The target was a winged helix-turn-helix transcriptional regulator from a Candidatus Helarchaeota archaeon.

Target sequence: MEELIDPIVLFLKVLADSTRLKIIELLKNTEMTANDIELKLNKSQSTTSQQLSKLIAADILQVRREGVKKFYSIKHPEIFTVLSSVNSYISSRDKEKIEDIASKDIIDTLH

Starting minibinder sequence: EEELLRDARNELANFYSLLDKYLADLDDEDAEEDLLAQAKFIIGDIEWYGELLEEMPGFSEPVYEAIDSARSSGGLIEEVIEFIEERRAQ

Here is the predicted structure of the unmutated complex.
């Protein structure tokens, strides 16, 4: 029986990359070819391909093959619930820091 | 098509680059994981490449050569997957 911590660590390692997170966000509610993703991110072909292979291996993305094209999409939309929870945690932490430092006027200016 | 050509060439080049890195240090767990992910990624495409060659005439020679090169590496790629998985089971 696998320990819960080890699968969590492996999953978090996959998410611990800014390019991979951007790919996940790009594919929210849509699908794209590798070339589309490459252009949107302004990254090299090799970099884009390597990040896609890692996301496929982790079951975050899926591929649909049609004719001579491959279309990448989100396999489990639950990934966005996970990311939203992380964002909520970070926001709560940052709100505490802001309350220690500043007035509401500074926060309104930063929007 | 140009995307197919680019994908086939890039996938194979990335595999051999990662294989080289892995063979230089078999205890590098990050290199091992990257290689395994790339190998499985290509295997998923190889069956599709075979279907494309049977069903769709008229590929340009560079596209045909890139697909054929990837398919020809399939045996090695499968052996690499098996080697890594057997090491992990021990």
């Amino acid at each position: 029986m696998e320990e819960l911590i080890d699968p969590i660590v492996l999953f978090l390692k996959v998410l611990a990359d800014s390019t991979r997170l951007k790919i996940i966000e790009l594919l929210k509610n849509t699908e794209m070819t590798a070339n589309d993703i490459e252009l949107k991110l302004n990254k090299s072909q090799s970099t884009t391909s390597q990040q896609l292979s890692k996301l496929i291996a982790a079951d975050i993305l899926q591929v649909r093959r049609e004719g001579v094209k491959k279309f990448y999409s989100i396999k489990h939309p639950e990934i966005f619930t996970v990311l939203s929870s992380v964002n909520s945690y970070i926001s709560s932490r940052d709100k505490e820091k802001i309350e220690d430092i500043a007035s509401k006027d500074i926060i309104d200016t930063l929007h | 098509e140009e995307e197919l050509l680019r994908d086939a060439r890039n996938e194979l080049a990335n595999f051999y680059s990662l294989l080289d890195k892995y063979l230089a240090d078999l205890d590098d767990e990050d290199a091992e994981e990257d290689l395994l992910a790339q190998a499985k990624f290509i295997i998923g495409d190889i069956e599709w490449y075979g279907e494309l060659l049977e069903e769709m005439p008229g590929f340009s020679e560079p596209v045909y050569e890139a697909i054929d090169s990837a398919r020809s590496s399939g045996g090695l790629i499968e052996e690499v997957i098996e080697f890594i998985e057997e090491r992990r089971a021990q």

All structures and outcomes here were computed predictions, not measurements.

Following E3→V, the first step, the complex showed essentially unchanged predicted binding. Binder E3, in helix 1, had rested against target N35, whereas valine found no lasting partner. That contact apparently contributed little, and the starting design remained the running best.

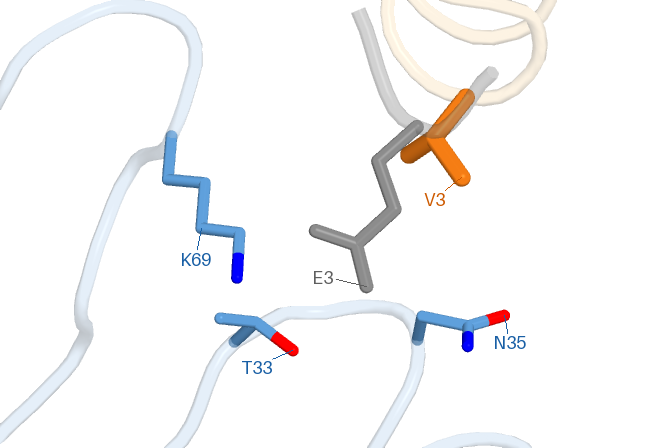
Binder E3→V beside target T33, N35 and K69, with the old side chain in gray, the new one in orange and target residues in blue. Here and below, any dashes link polar atoms that lie close in one sampled model; the text goes by what most predictions agree on, which may be fewer bonds.

Taken alone, the Q38→D variant was predicted to bind less tightly than the running best. Binder Q38, in helix 2, had hydrogen-bonded to target S53, and with aspartate the binder could not be placed reliably. A shorter, negatively charged side chain probably suited this part of the target poorly. The edit was dropped.

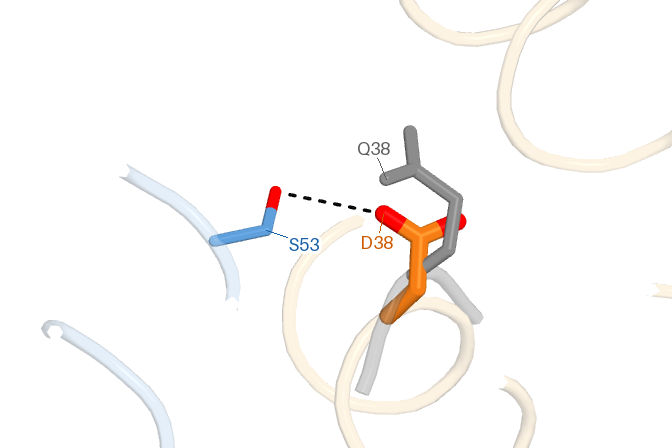
Binder Q38→D beside target S53.

The binder with A37→S was a comparable hit to the running best in the predictions. Alanine and serine at this helix 2 position both only grazed target S53 and A57, so the added hydroxyl seemed to offer nothing. Alanine stayed.

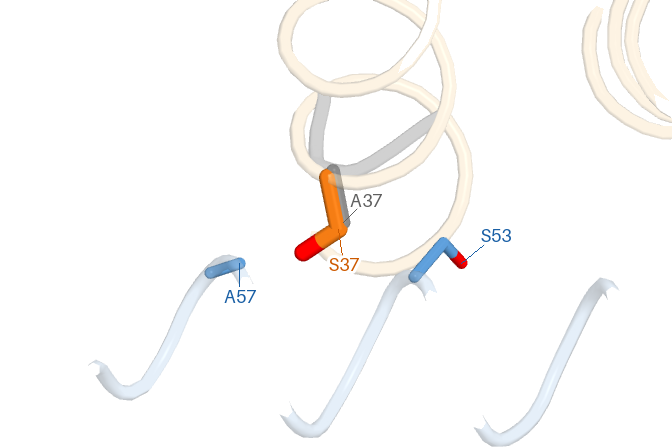
Binder A37→S beside target S53 and A57.

A37→S + F41→L was predicted to be strongly unfavorable for binding. Binder F41, in helix 2, had packed against target S53, I56 and Y72, and the variant had no dependable binding geometry. Since A37→S alone had been neutral, F41→L was the likely cause. Leucine is hydrophobic too, but may not cover the surface that a flat aromatic ring does. Neither edit was kept.

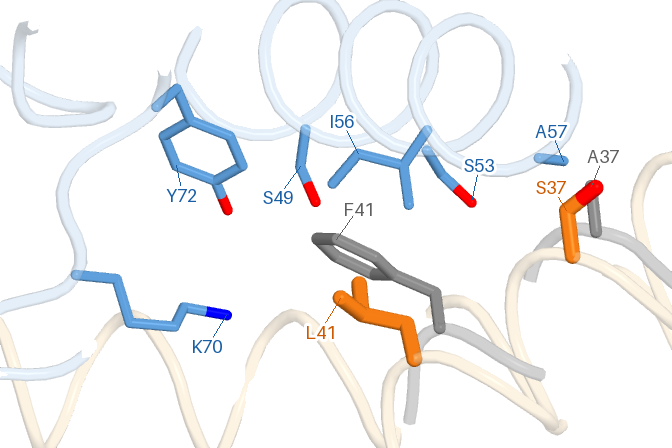
Binder A37→S + F41→L with target S49, S53, I56, A57, K70 and Y72.

Following W48→Y, the complex showed severely impaired predicted binding. Binder W48, in helix 2, had lain against target R65, V68, K69 and K70 while hydrogen-bonding to the backbone of target G67. Tyrosine gave no convincing complex and was discarded. Its smaller ring and differently placed hydrogen-bond donor probably could not supply both the packing and the backbone bond.

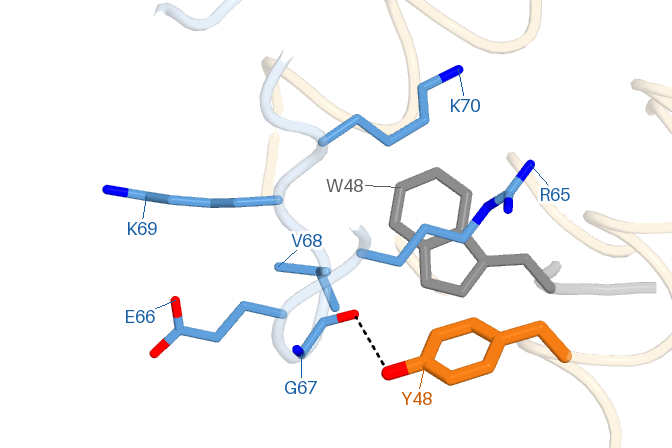
Binder W48→Y with the target stretch from R65 to K70.

Taken as a whole, the E11→Q + Q38→H + G44→D + D45→W variant was expected to bind far less tightly than the running best. Binder E11 had formed a salt bridge with target K70, and binder D45 with both target R65 and K70. Binder Q38 had bonded to target S53, and binder G44 had made a backbone hydrogen bond with target R65. The variant's placement was uncertain. Exchanging an acid for bulky tryptophan beside basic residues was a plausible cause, though no edit was isolated, and all were dropped.

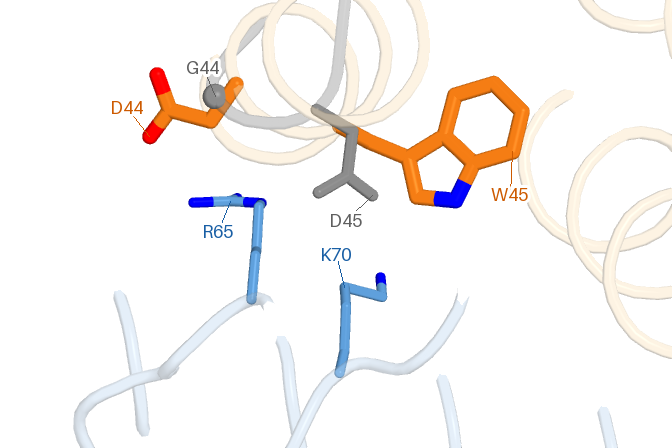
Binder G44→D + D45→W, laid onto the earlier design's pose, with target R65 and K70.

The binder with E11→D was a stronger predicted hit than the running best and replaced it. Shortening this helix 1 acid traded its salt bridge with target K70 for a hydrogen bond to target S49. Hydrogen bonds also appeared from binder E3 to target N35 and from binder D7 to target Q45. The shorter side chain may have let helix 1 settle better, showing how an edit can act beyond its own position.

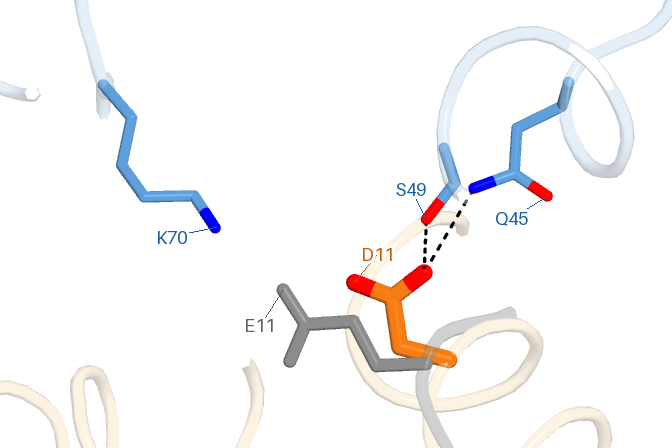
Binder E11→D with target Q45, S49 and K70.

N10→Q was favorable for predicted binding and was carried forward. In the running best, binder N10 of helix 1 had hydrogen-bonded to target Q45 and packed against it. Glutamine gave up the bond but packed against both target Q45 and S46. Its extra methylene presumably provided the reach for a broader fit.

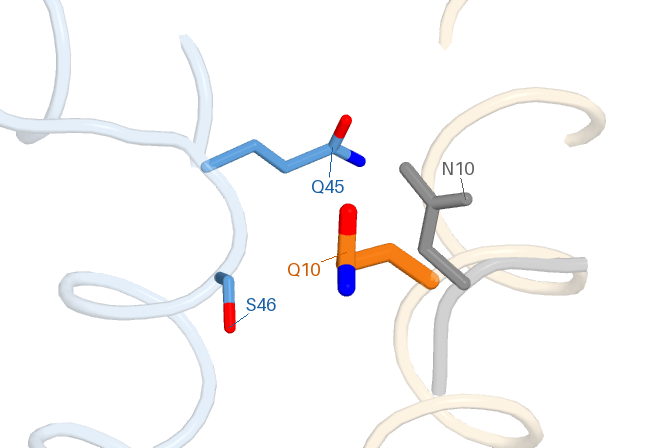
Binder N10→Q beside target Q45 and S46.

Following D30→N, the complex showed impaired predicted binding, so aspartate stayed. Binder D30, in helix 2, had only brushed target K13, and asparagine kept no stable contact. So faint a contact hardly explained the result, although a longer-range attraction between acid and lysine may have been lost.

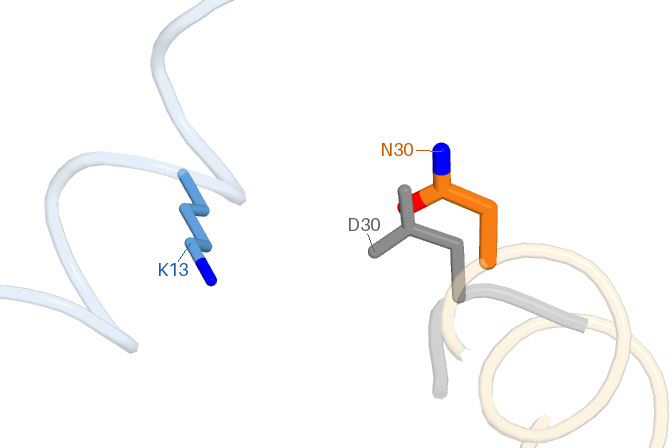
Binder D30→N with target K13.

Taken alone, the G44→A variant was predicted to bind about as tightly as the running best. The backbone hydrogen bond between binder G44 and target R65 gave way to a glancing contact. Alanine generally favors a helix more than glycine does, but no net benefit appeared, and the edit was not kept at this step.

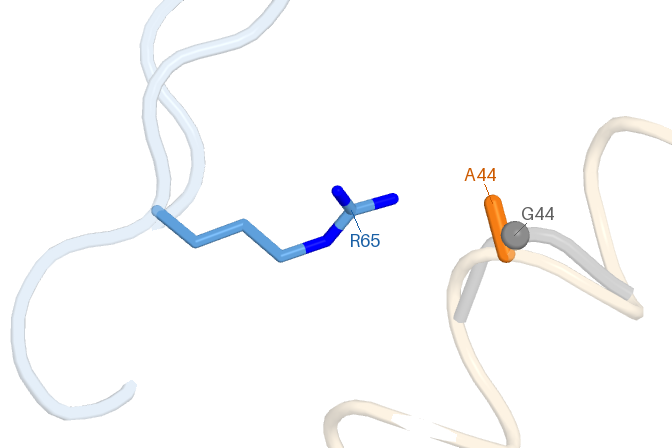
Binder G44→A beside target R65.

The binder with L52→M + M56→L was a far weaker predicted hit than the running best. Binder L52, in helix 2, had lightly touched target G67 and V68, while binder M56, in the following loop, had packed against V68. The swap left no trustworthy arrangement of the complex and was rejected. Because the overall composition was unchanged, side-chain shape and position probably mattered here, though either edit could have been responsible.

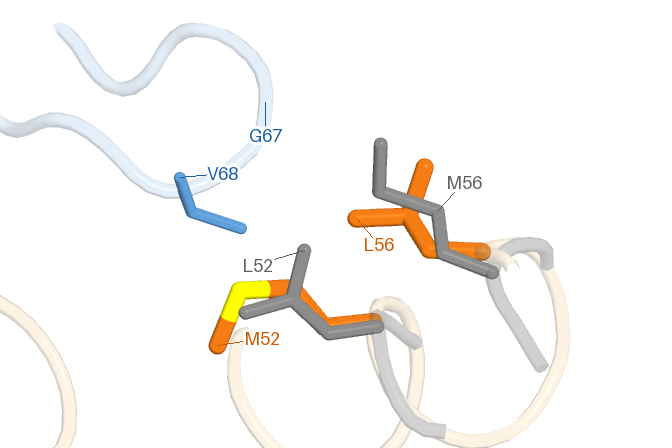
Binder L52→M + M56→L with target G67 and V68.

Q38→F + E61→A + G75→D + I81→V was strongly favorable for predicted binding, and the whole set entered the running best. Where binder Q38 had hydrogen-bonded to target S53, phenylalanine spread across target S49, Q50 and S53. The other edits lay in helix 3, without persistent target contacts before or after.

Contacts along helix 1 also changed. Binder D11 and N14 gained hydrogen bonds to target Q45, and binder L18 came against target Q50. Meanwhile, binder R6 lost its hydrogen bonds to target Q45, and binder Q10 its packing with target S46. An aromatic ring covering the target helix was the most direct explanation for the gain, but Q38→F was never tried alone, and helix 3 could have contributed through the fold.

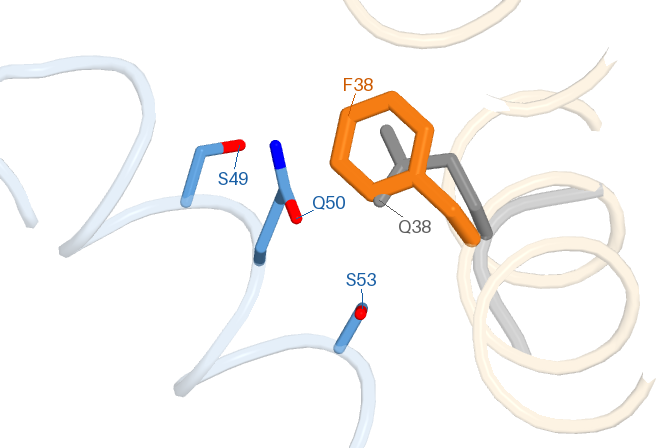
Binder Q38→F with target S49, Q50 and S53.

Following G44→A + E65→R, the complex showed improved predicted binding, and both edits were kept. Binder position 44 only skimmed target R65 before and after, and the binder's own position 65, in helix 3, had no steady partner on the target. The contacts did not explain the gain. G44→A had been neutral earlier, but in a different background, so E65→R could not take sole credit.

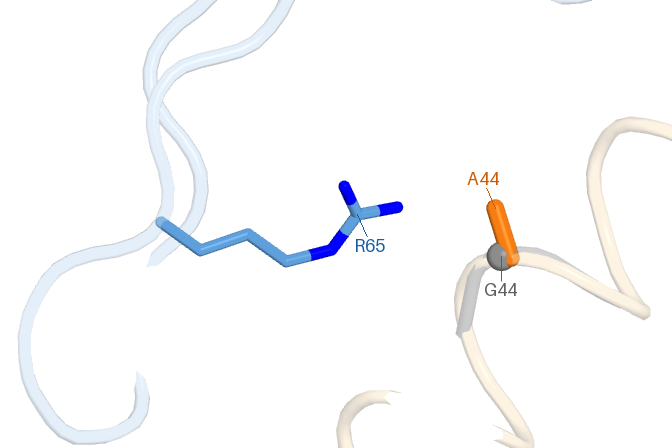
Binder G44→A with target R65.

Taken as a whole, the D7→T + L18→Q + D45→Y + M56→F variant was expected to bind far less tightly than the running best. Binder D7 had bonded to target Q45, binder L18 and M56 had packed against target Q50 and V68 respectively, and binder D45 had paired with target R65 and K70. The variant could not be positioned with confidence and was dropped. Again an aromatic residue had replaced binder D45, which suggested, without proving, that its charge mattered.

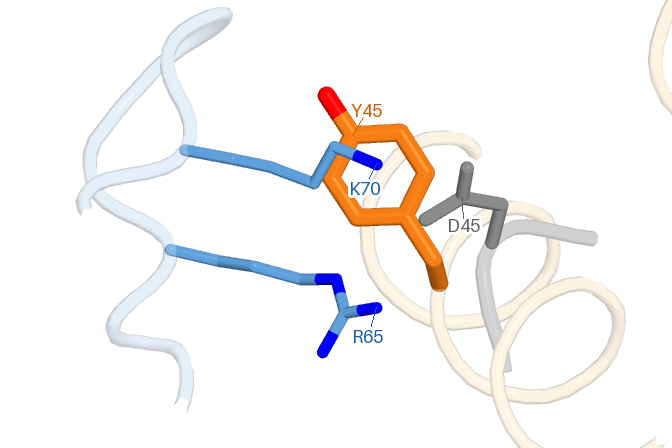
Binder D45→Y, laid onto the earlier design's pose, with target R65 and K70.

The binder with E3→F + L4→I + A37→R + F41→Q was a far weaker predicted hit than the running best and was set aside. Binder E3 had bonded to target N35, binder L4 had leaned on target V68, and binder A37 had grazed target S53, K54 and A57. Binder F41 had packed against target L52, S53 and Y72. No reliable new contacts could be read. Losing that ring, or placing arginine near target K54, could each have hurt.

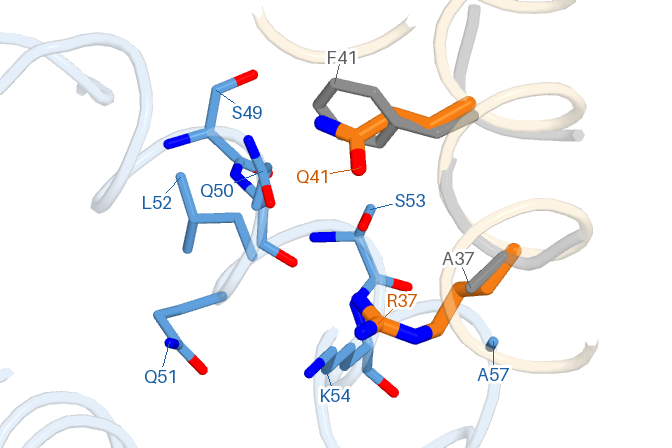
Binder A37→R + F41→Q, laid onto the earlier design's pose, with target S49 through K54 and A57.

E3→S + L18→H + F41→R + A44→V was predicted to be strongly unfavorable for binding and was not kept. It altered the binder residues that had met target N35 and Q50, replaced the ring against target L52, S53 and Y72, and put a branched side chain near target R65. No well-defined complex emerged. As with leucine and glutamine, replacing binder F41 coincided with a large loss, although other edits accompanied it every time.

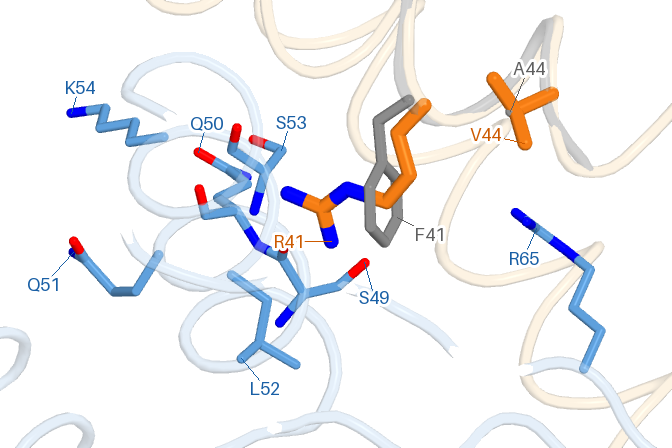
Binder F41→R + A44→V, laid onto the earlier design's pose, with target S49 through K54 and R65.

The best design overall carried N10→Q + E11→D + Q38→F + G44→A + E61→A + E65→R + G75→D + I81→V. It was predicted to bind far better than the starting design, with a confidently modelled interface.

Final sequence: EEELLRDARQDLANFYSLLDKYLADLDDEDAEEDLLAFAKFIIADIEWYGELLEEMPGFSAPVYRAIDSARSSGDLIEEVVEFIEERRAQ

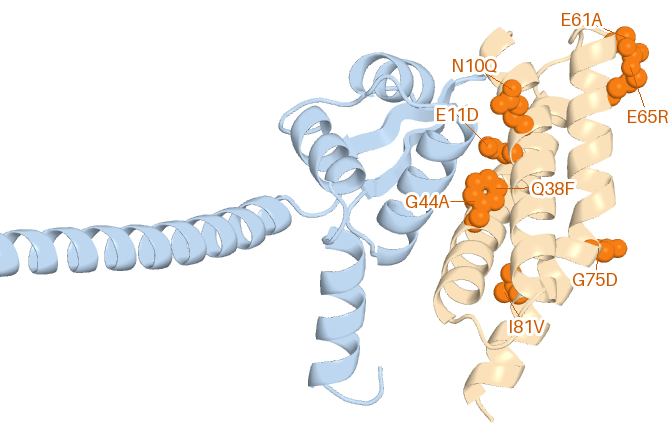
The whole final complex, with the target in pale blue, the binder in pale orange and side chains that differ from the start as orange spheres.

For this target, the predictions favored a binder with aromatic and acidic side chains along helix 2. Binder F38 and F41 covered the target helix around S53, and binder W48 lay along target R65 to K70. Binder D45 paired with target R65 and K70, and binder D34 with target K54. Hydrophobic binder L4, M56 and F59 gathered around target V68. On helix 1, the predictions preferred polar side chains of particular lengths, glutamine at 10 and aspartate at 11, facing the target around Q45 and S49.

They disfavored tyrosine at binder position 48, aspartate at 38, asparagine at 30 and the swap of residues 52 and 56. On the evidence of combined edits, they also argued against giving up the ring at 41 or the acid at 45, while tolerating modest changes at 3, 37 and 44.